# Reading the interface of a minibinder for the bS18 acetyltransferase

A tryptophan sits on a loop of the target, the [ribosomal protein bS18]-alanine N-acetyltransferase of Actinomycetes, at a site it shares with a helix and several glutamate-bearing strands. Every structure and binding outcome described here is computed rather than measured.

Target sequence: MRTLSDFDAPRCAELETQLFPGDDPWPTEAFREAFNQAHTIYIGEDDPETGTLIGYAGIAAMGPADAPEFEIHTIGVDPAYQRRGIGRRLMAELLRIADHYGAPIFLEVRTDNEPAITLYENLGFQRLGVRRNYYQPSGADAYTMKREAKPQP

Starting minibinder, 73 residues: GLEELSFSELFRILRRQIKNKLGGDDYSFIEFFKYYFERRGLSLETALRKAAEDMGSEKVERVIEEFIRENNV

Co-folded model of the target and the binder:
Amino acid sequence: MRTLSDFDAPRCAELETQLFPGDDPWPTEAFREAFNQAHTIYIGEDDPETGTLIGYAGIAAMGPADAPEFEIHTIGVDPAYQRRGIGRRLMAELLRIADHYGAPIFLEVRTDNEPAITLYENLGFQRLGVRRNYYQPSGADAYTMKREAKPQP
Amino acid sequence: GLEELSFSELFRILRRQIKNKLGGDDYSFIEFFKYYFERRGLSLETALRKAAEDMGSEKVERVIEEFIRENNV
Repeated sequence: MRTLSDFDAPRCAELETQLFPGDDPWPTEAFREAFNQAHTIYIGEDDPETGTLIGYAGIAAMGPADAPEFEIHTIGVDPAYQRRGIGRRLMAELLRIADHYGAPIFLEVRTDNEPAITLYENLGFQRLGVRRNYYQPSGADAYTMKREAKPQP
Repeated sequence: GLEELSFSELFRILRRQIKNKLGGDDYSFIEFFKYYFERRGLSLETALRKAAEDMGSEKVERVIEEFIRENNV
């Protein structure tokens, strides 16, 4: 895992477009702006043989410093590299960051994305509700999901 | 007014009207707006302004003030 930077933004946007067509995928500019914001953390995994970025994920810290909450901005794995545990490793790192601050973490996910929902539930996320027509122009619904803050050891 | 709409309807209007005006900043702005408006229960006007303020950009603040004015928030 490594921290992402401006140089990664075009590749993230390429993957985003492949993964989320019709759901207003994040363009290069959105990734660049997010990478340069103090309240965000973006990570990725490279293919060790080619050096190509094959998975990315990011979170944003919200609220006061003494009671932060985290929101997952986006997470994606290159379609050719799926089902190899990359998504789980990316999520595990985001959860470690939230746990360091003793903070809950929130996300949205398409209601029809059963593999992602299963992964998130196995990681301790619970469904809070449904946002109708959340993704545009597709019109797909999203679950909102929350993982409660864990106490520090 | 817009405050009577569901979050999803408000979200669609907001994104449509600010699209391409913020470059890539609209995606992060929306995350701050969700936090203030929905999770903290602030008024629409206050949530929009605080989200814009947290972005730290005069451009975002101007676009959001224009949105507020144009929609009589």

The binder's second helix runs past that tryptophan, Trp26, while its first helix meets target Asp24 and the stretch from Arg131 to Gln136. Mutations are always in the binder. Each mutant is compared with the reference, meaning the best design so far.

## Around the tryptophan loop and neighboring helix

What does Tyr27Glu do to binding? Predicted binding is reduced, so the starting design remains the reference. Binder Tyr27, on the second helix, hydrogen-bonds to target Asp24 and rests against Asp24, Trp26, Pro27 and Ala30. The mutant cannot be placed reliably, but glutamate probably gives up that broad ring contact while bringing negative charge toward Asp24.

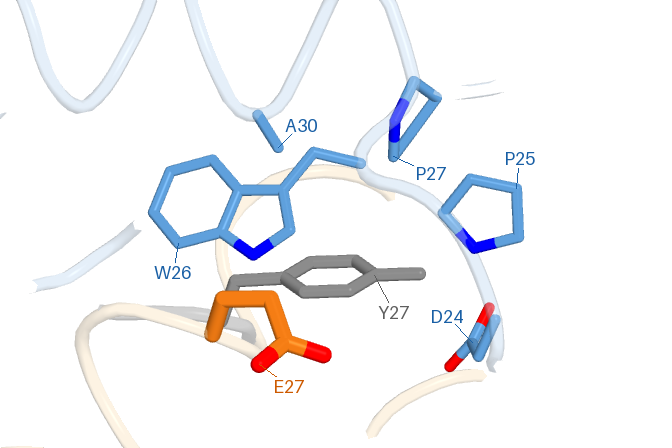
Tyr27Glu overlaid on the reference pose, with the old side chain gray, the new one orange, and target Asp24, Trp26 and their neighbors blue. Here and below, any dashes link polar atoms that lie close in one sampled model; the discussion ignores those that don't recur across predictions.

Which binds more strongly, Glu31Phe or the reference? The mutant is predicted to be far stronger and becomes the reference. Binder Glu31, on the second helix, touches target His73 but lies near the like charges of Glu71 and Glu108. Phenylalanine fits against target Trp26, Met62, Glu71 and His73, plausibly replacing repulsion with aromatic packing.

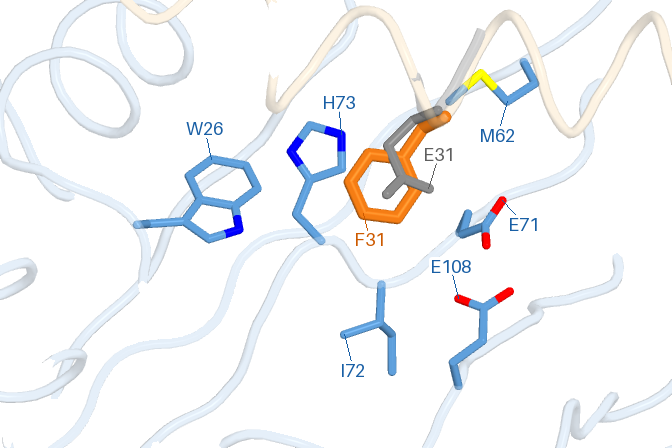
Glu31Phe among target Trp26, Met62, Glu71, His73 and Glu108.

If Asp25Lys is introduced, does binding go down? No, predicted binding goes up, and the mutation is kept. Binder Asp25, also on the second helix, puts an acid against Glu33 of the target helix. Lysine keeps that contact and forms a salt bridge, though relief of the repulsion could be enough to explain the gain.

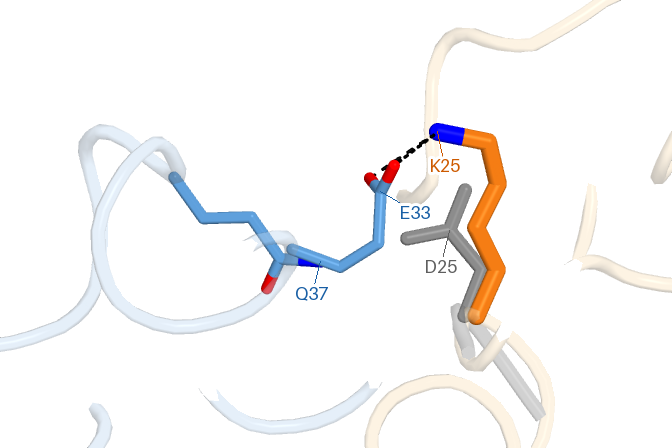
Asp25Lys beside target Glu33 and Gln37.

What is the consequence of Phe31Glu, now that binder Lys25 is present? Computed binding is reduced, and phenylalanine stays. The returning glutamate still meets target His73, but loses Trp26 and again approaches Glu71 and Glu108. Better charge matching elsewhere does not appear to cancel this local cost.

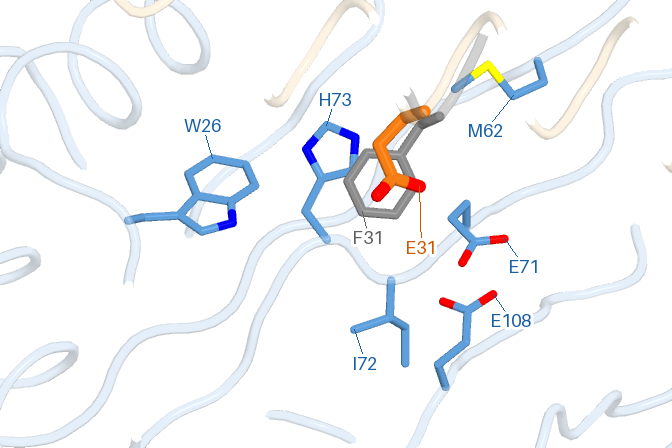
Phe31Glu with target Trp26, Glu71, His73 and Glu108.

How does Phe31Gln rank against the reference? The reference is predicted to bind more strongly and is retained. Glutamine reaches target His73 but lacks the ring's contacts with Trp26 and Glu71. Since it is neutral, the result suggests that phenylalanine contributes useful packing beyond simply being uncharged.

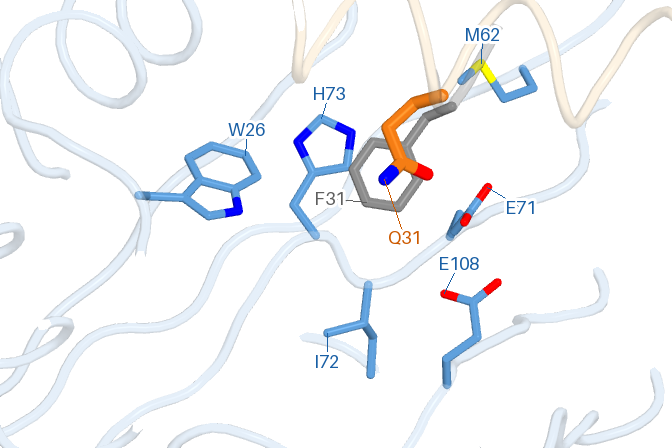
Phe31Gln with target Trp26, Met62, Glu71 and His73.

## The acidic strands and the adjoining helix

Does Lys34His/Arg39His lower binding? Yes, predicted binding drops sharply, and the pair is set aside. From the binder's second helix, Lys34 forms salt bridges with target Glu71 and Glu108, while Arg39 pairs with target Glu69 and Glu71 and leans on Phe106. The mutant has no dependable pose. Histidine is shorter and mostly uncharged, so it probably cannot sustain those bridges, but this pair does not separate the two effects.

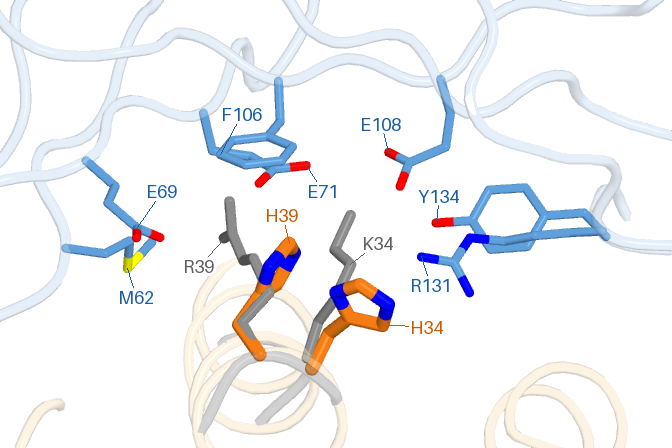
Lys34His/Arg39His overlaid on the reference pose near target Glu69, Glu71, Phe106 and Glu108.

What effect does Lys34Met have by itself? Modelled binding is greatly reduced, and lysine stays. No trustworthy arrangement of the complex emerges. Methionine has much of lysine's length and flexibility, which points to the positive charge facing target Glu71 and Glu108 as the missing ingredient.

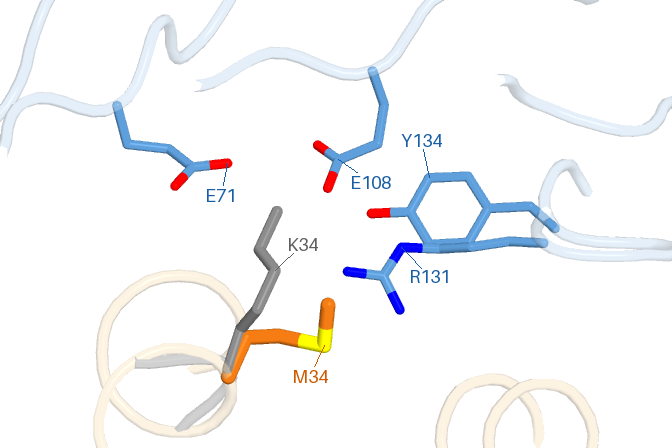
Lys34Met overlaid on the reference pose near target Glu71, Glu108, Arg131 and Tyr134.

Between Arg39Asp and the reference, which binds better? The reference does, by a wide predicted margin, so arginine stays. The mutant's placement is uncertain. A short acid would presumably repel target Glu69 and Glu71, which arginine attracts, and fall short of Phe106.

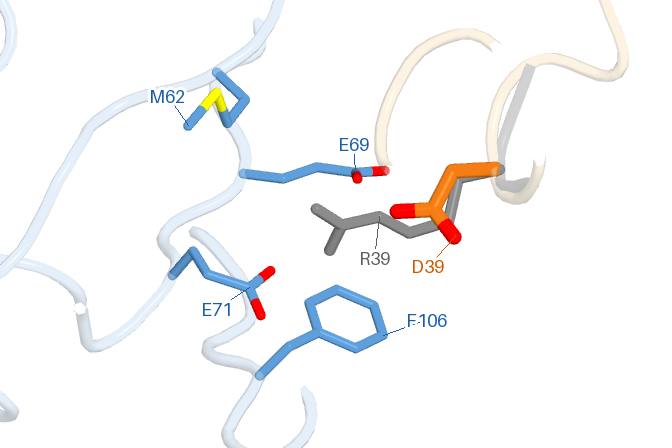
Arg39Asp overlaid on the reference pose near target Met62, Glu69, Glu71 and Phe106.

Does binding fall with Ser28Val? No, it is predicted to rise, and this mutant becomes the reference. Binder Ser28, on the second helix, only grazes target Trp26, Ala34, Gln37 and His73. Valine settles against Glu33, Ala34 and Gln37 of the target helix, suggesting that its nonpolar branches fill the space better. Elsewhere, binder Met55 gains contact with target Glu33, and binder Phe32 loses contact with target His39.

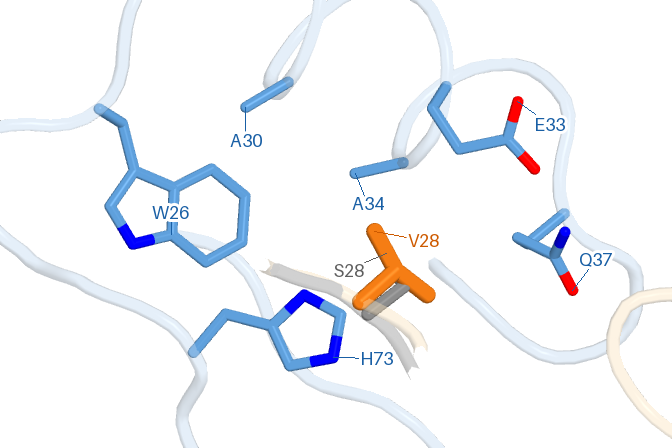
Ser28Val among target Trp26, Glu33, Ala34 and Gln37.

How does Lys34Leu affect binding? Predicted binding is much reduced, and the reference stands. The mutant yields no reliable pose. Leucine favors helices but cannot form lysine's salt bridges to target Glu71 and Glu108, again suggesting that nonpolar bulk is no substitute for charge here.

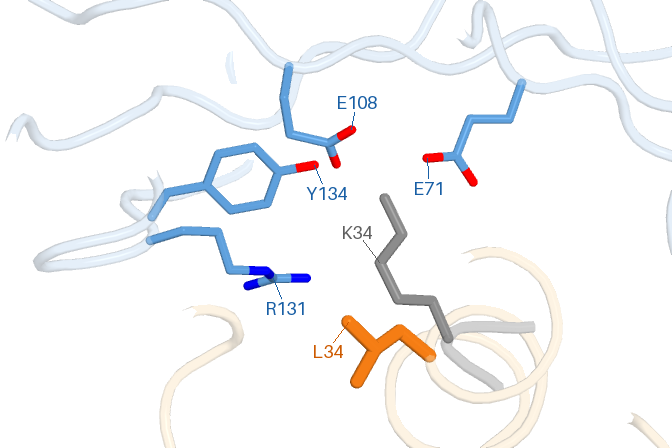
Lys34Leu with target Glu71, Glu108, Arg131 and Tyr134.

## The Tyr134 loop and nearby strands

Which is the stronger binder, Phe11Lys/Phe32Lys or the reference? The mutant is computed to be stronger, and both mutations carry forward. On the binder's first helix, Lys11 keeps phenylalanine's contact with target Tyr134 and adds a hydrogen bond to its backbone. On the second, Lys32 still lies against target Met62 and hydrogen-bonds to Gln37, which the ring simply touched. Binder Tyr27 also gains a hydrogen bond to the backbone of target Pro25. Lysine's greasy stem and polar tip may suit both spots, but neither mutation can be credited alone.

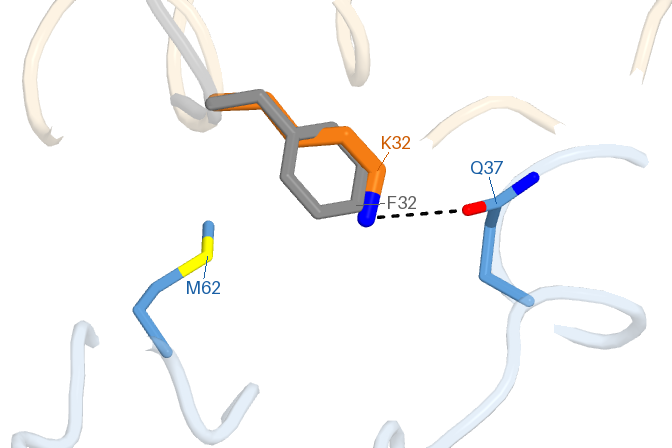
Phe32Lys beside target Gln37 and Met62.

Does introducing Ser8Asp weaken binding? No, predicted binding holds about steady, and serine stays. Binder Ser8, on the first helix, hydrogen-bonds to the backbone of target Arg132 and touches Tyr134. Aspartate instead forms a salt bridge with target Arg131. Meanwhile, binder Phe7 loses target Arg131 and Tyr134, and binder Lys11 loses its hydrogen bond, so gains and losses may cancel.

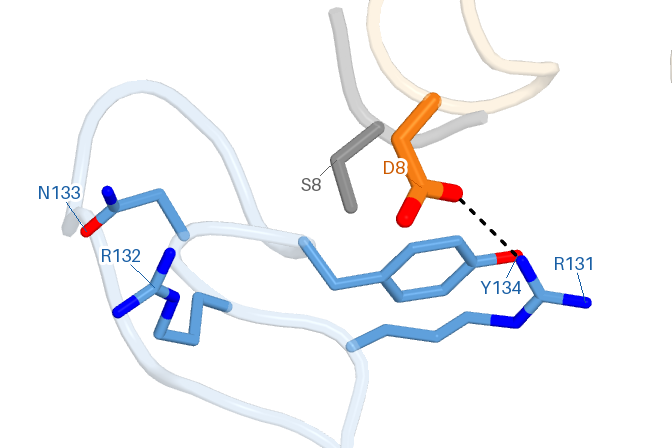
Ser8Asp beside target Arg131, Arg132, Asn133 and Tyr134.

What follows from Ser8Asp/Lys34Trp? Predicted binding is greatly reduced, and neither mutation is kept. Binder Asp8 now touches target Gln136 in place of Arg132 and Tyr134, and binder Phe7 and Lys11 suffer the same losses as before. Binder Trp34 lies against target Glu71, Glu108 and Arg131 without lysine's salt bridges. New contacts from binder Lys32 to target Gln37 and binder Tyr35 to target Glu69 do not compensate. Since Ser8Asp alone changes little, Lys34Trp is the likelier cause.

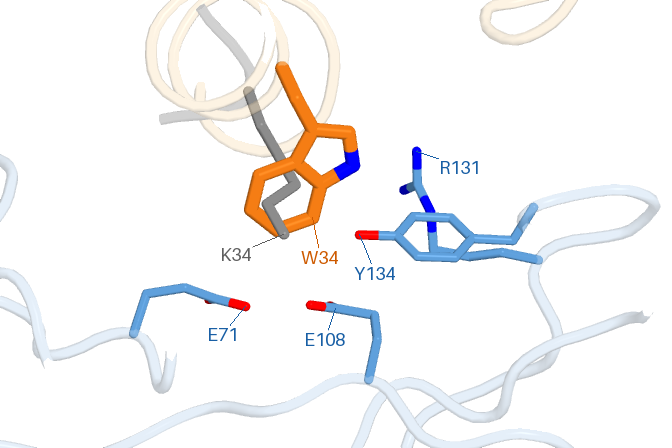
Lys34Trp among target Glu71, Glu108, Arg131 and Tyr134.

## The target helix at Glu33 and Gln37

Which binds more tightly, Lys25Ala or the reference? Neither; they look equivalent in the prediction, and lysine stays. Alanine touches target Glu33 without a salt bridge. Binder Met55 gains packing against target Gln37, while binder Tyr27 loses its hydrogen bond to target Pro25. The earlier benefit at position 25 therefore probably comes mainly from removing the acid.

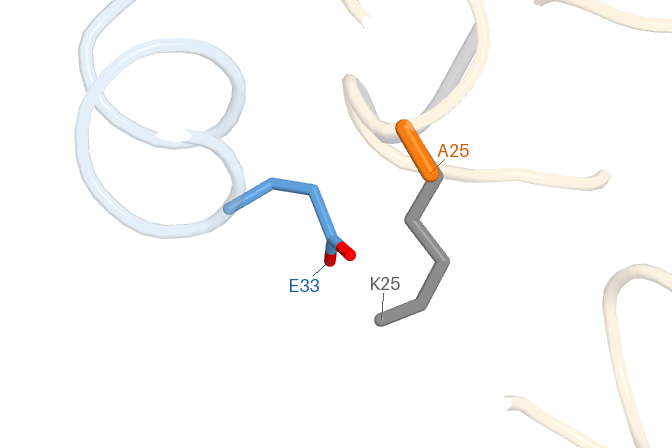
Lys25Ala beside target Glu33.

Does binding go down with Asp54Ser? No, computed binding is about the same, and the reference is unchanged. Both side chains, on the binder's third helix, merely brush target Gln37, apparently leaving little to gain or lose.

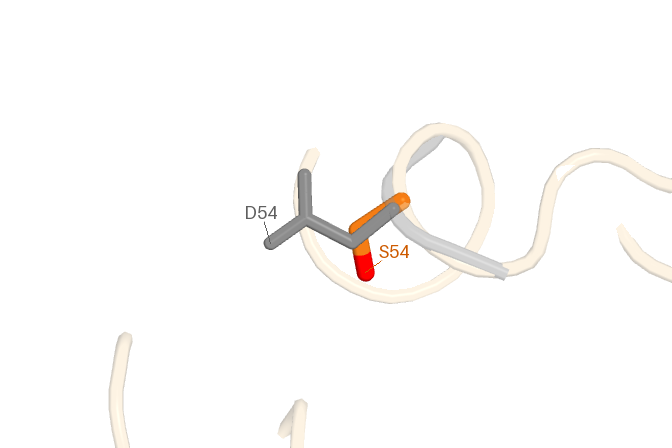
Asp54Ser, with no target residue close enough to be drawn.

What does Met55His mean for binding? Predicted binding is essentially unaltered, and methionine stays. Both residues, on the binder's third helix, contact target Glu33 and make a backbone hydrogen bond to Gln37. Histidine adds a hydrogen bond to Glu33, perhaps offset as binder Arg39 nears the like charge of target Lys146 and binder Val28 loses a contact with target Trp26.

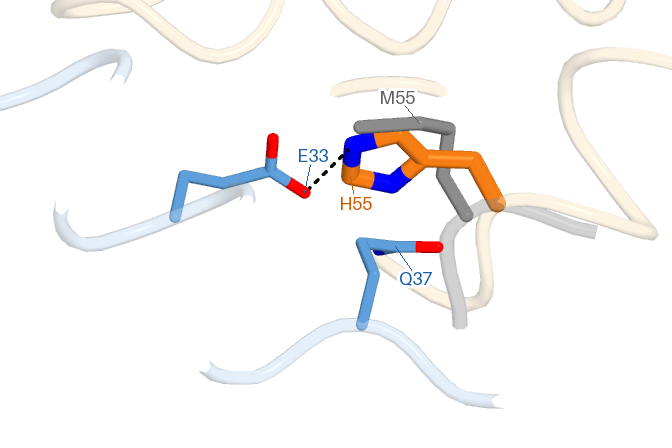
Met55His beside target Glu33 and Gln37.

## The whole interface

The best design overall carries Phe11Lys/Asp25Lys/Ser28Val/Glu31Phe/Phe32Lys. It is predicted to bind far better than the start, with a confidently modelled interface.

Its sequence: GLEELSFSELKRILRRQIKNKLGGKDYVFIFKFKYYFERRGLSLETALRKAAEDMGSEKVERVIEEFIRENNV

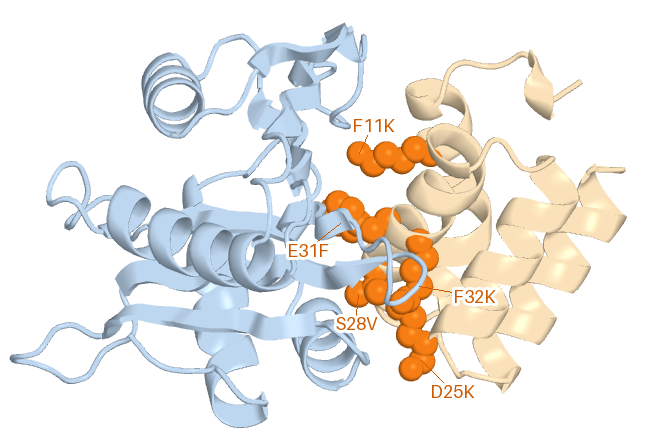
The final complex, with the target pale blue, the binder pale orange, and side chains that differ from the start as orange spheres.

The predictions favor an interface carried by the binder's second helix. Long, positive side chains at binder positions 34 and 39 meet target Glu69, Glu71 and Glu108. Aromatic rings at binder positions 27 and 31 flank target Trp26, and a small nonpolar valine at 28 fits against the target helix. Lysines at binder positions 11 and 32 are favored as a pair, position 25 accepts lysine or alanine, and positions 8, 54 and 55 tolerate the single mutations tried.

The predictions disfavor acids at binder positions 25, 27, 31 and 39, each of which faces an acidic target residue, and strongly disfavor trading the charge of binder Lys34 for uncharged bulk.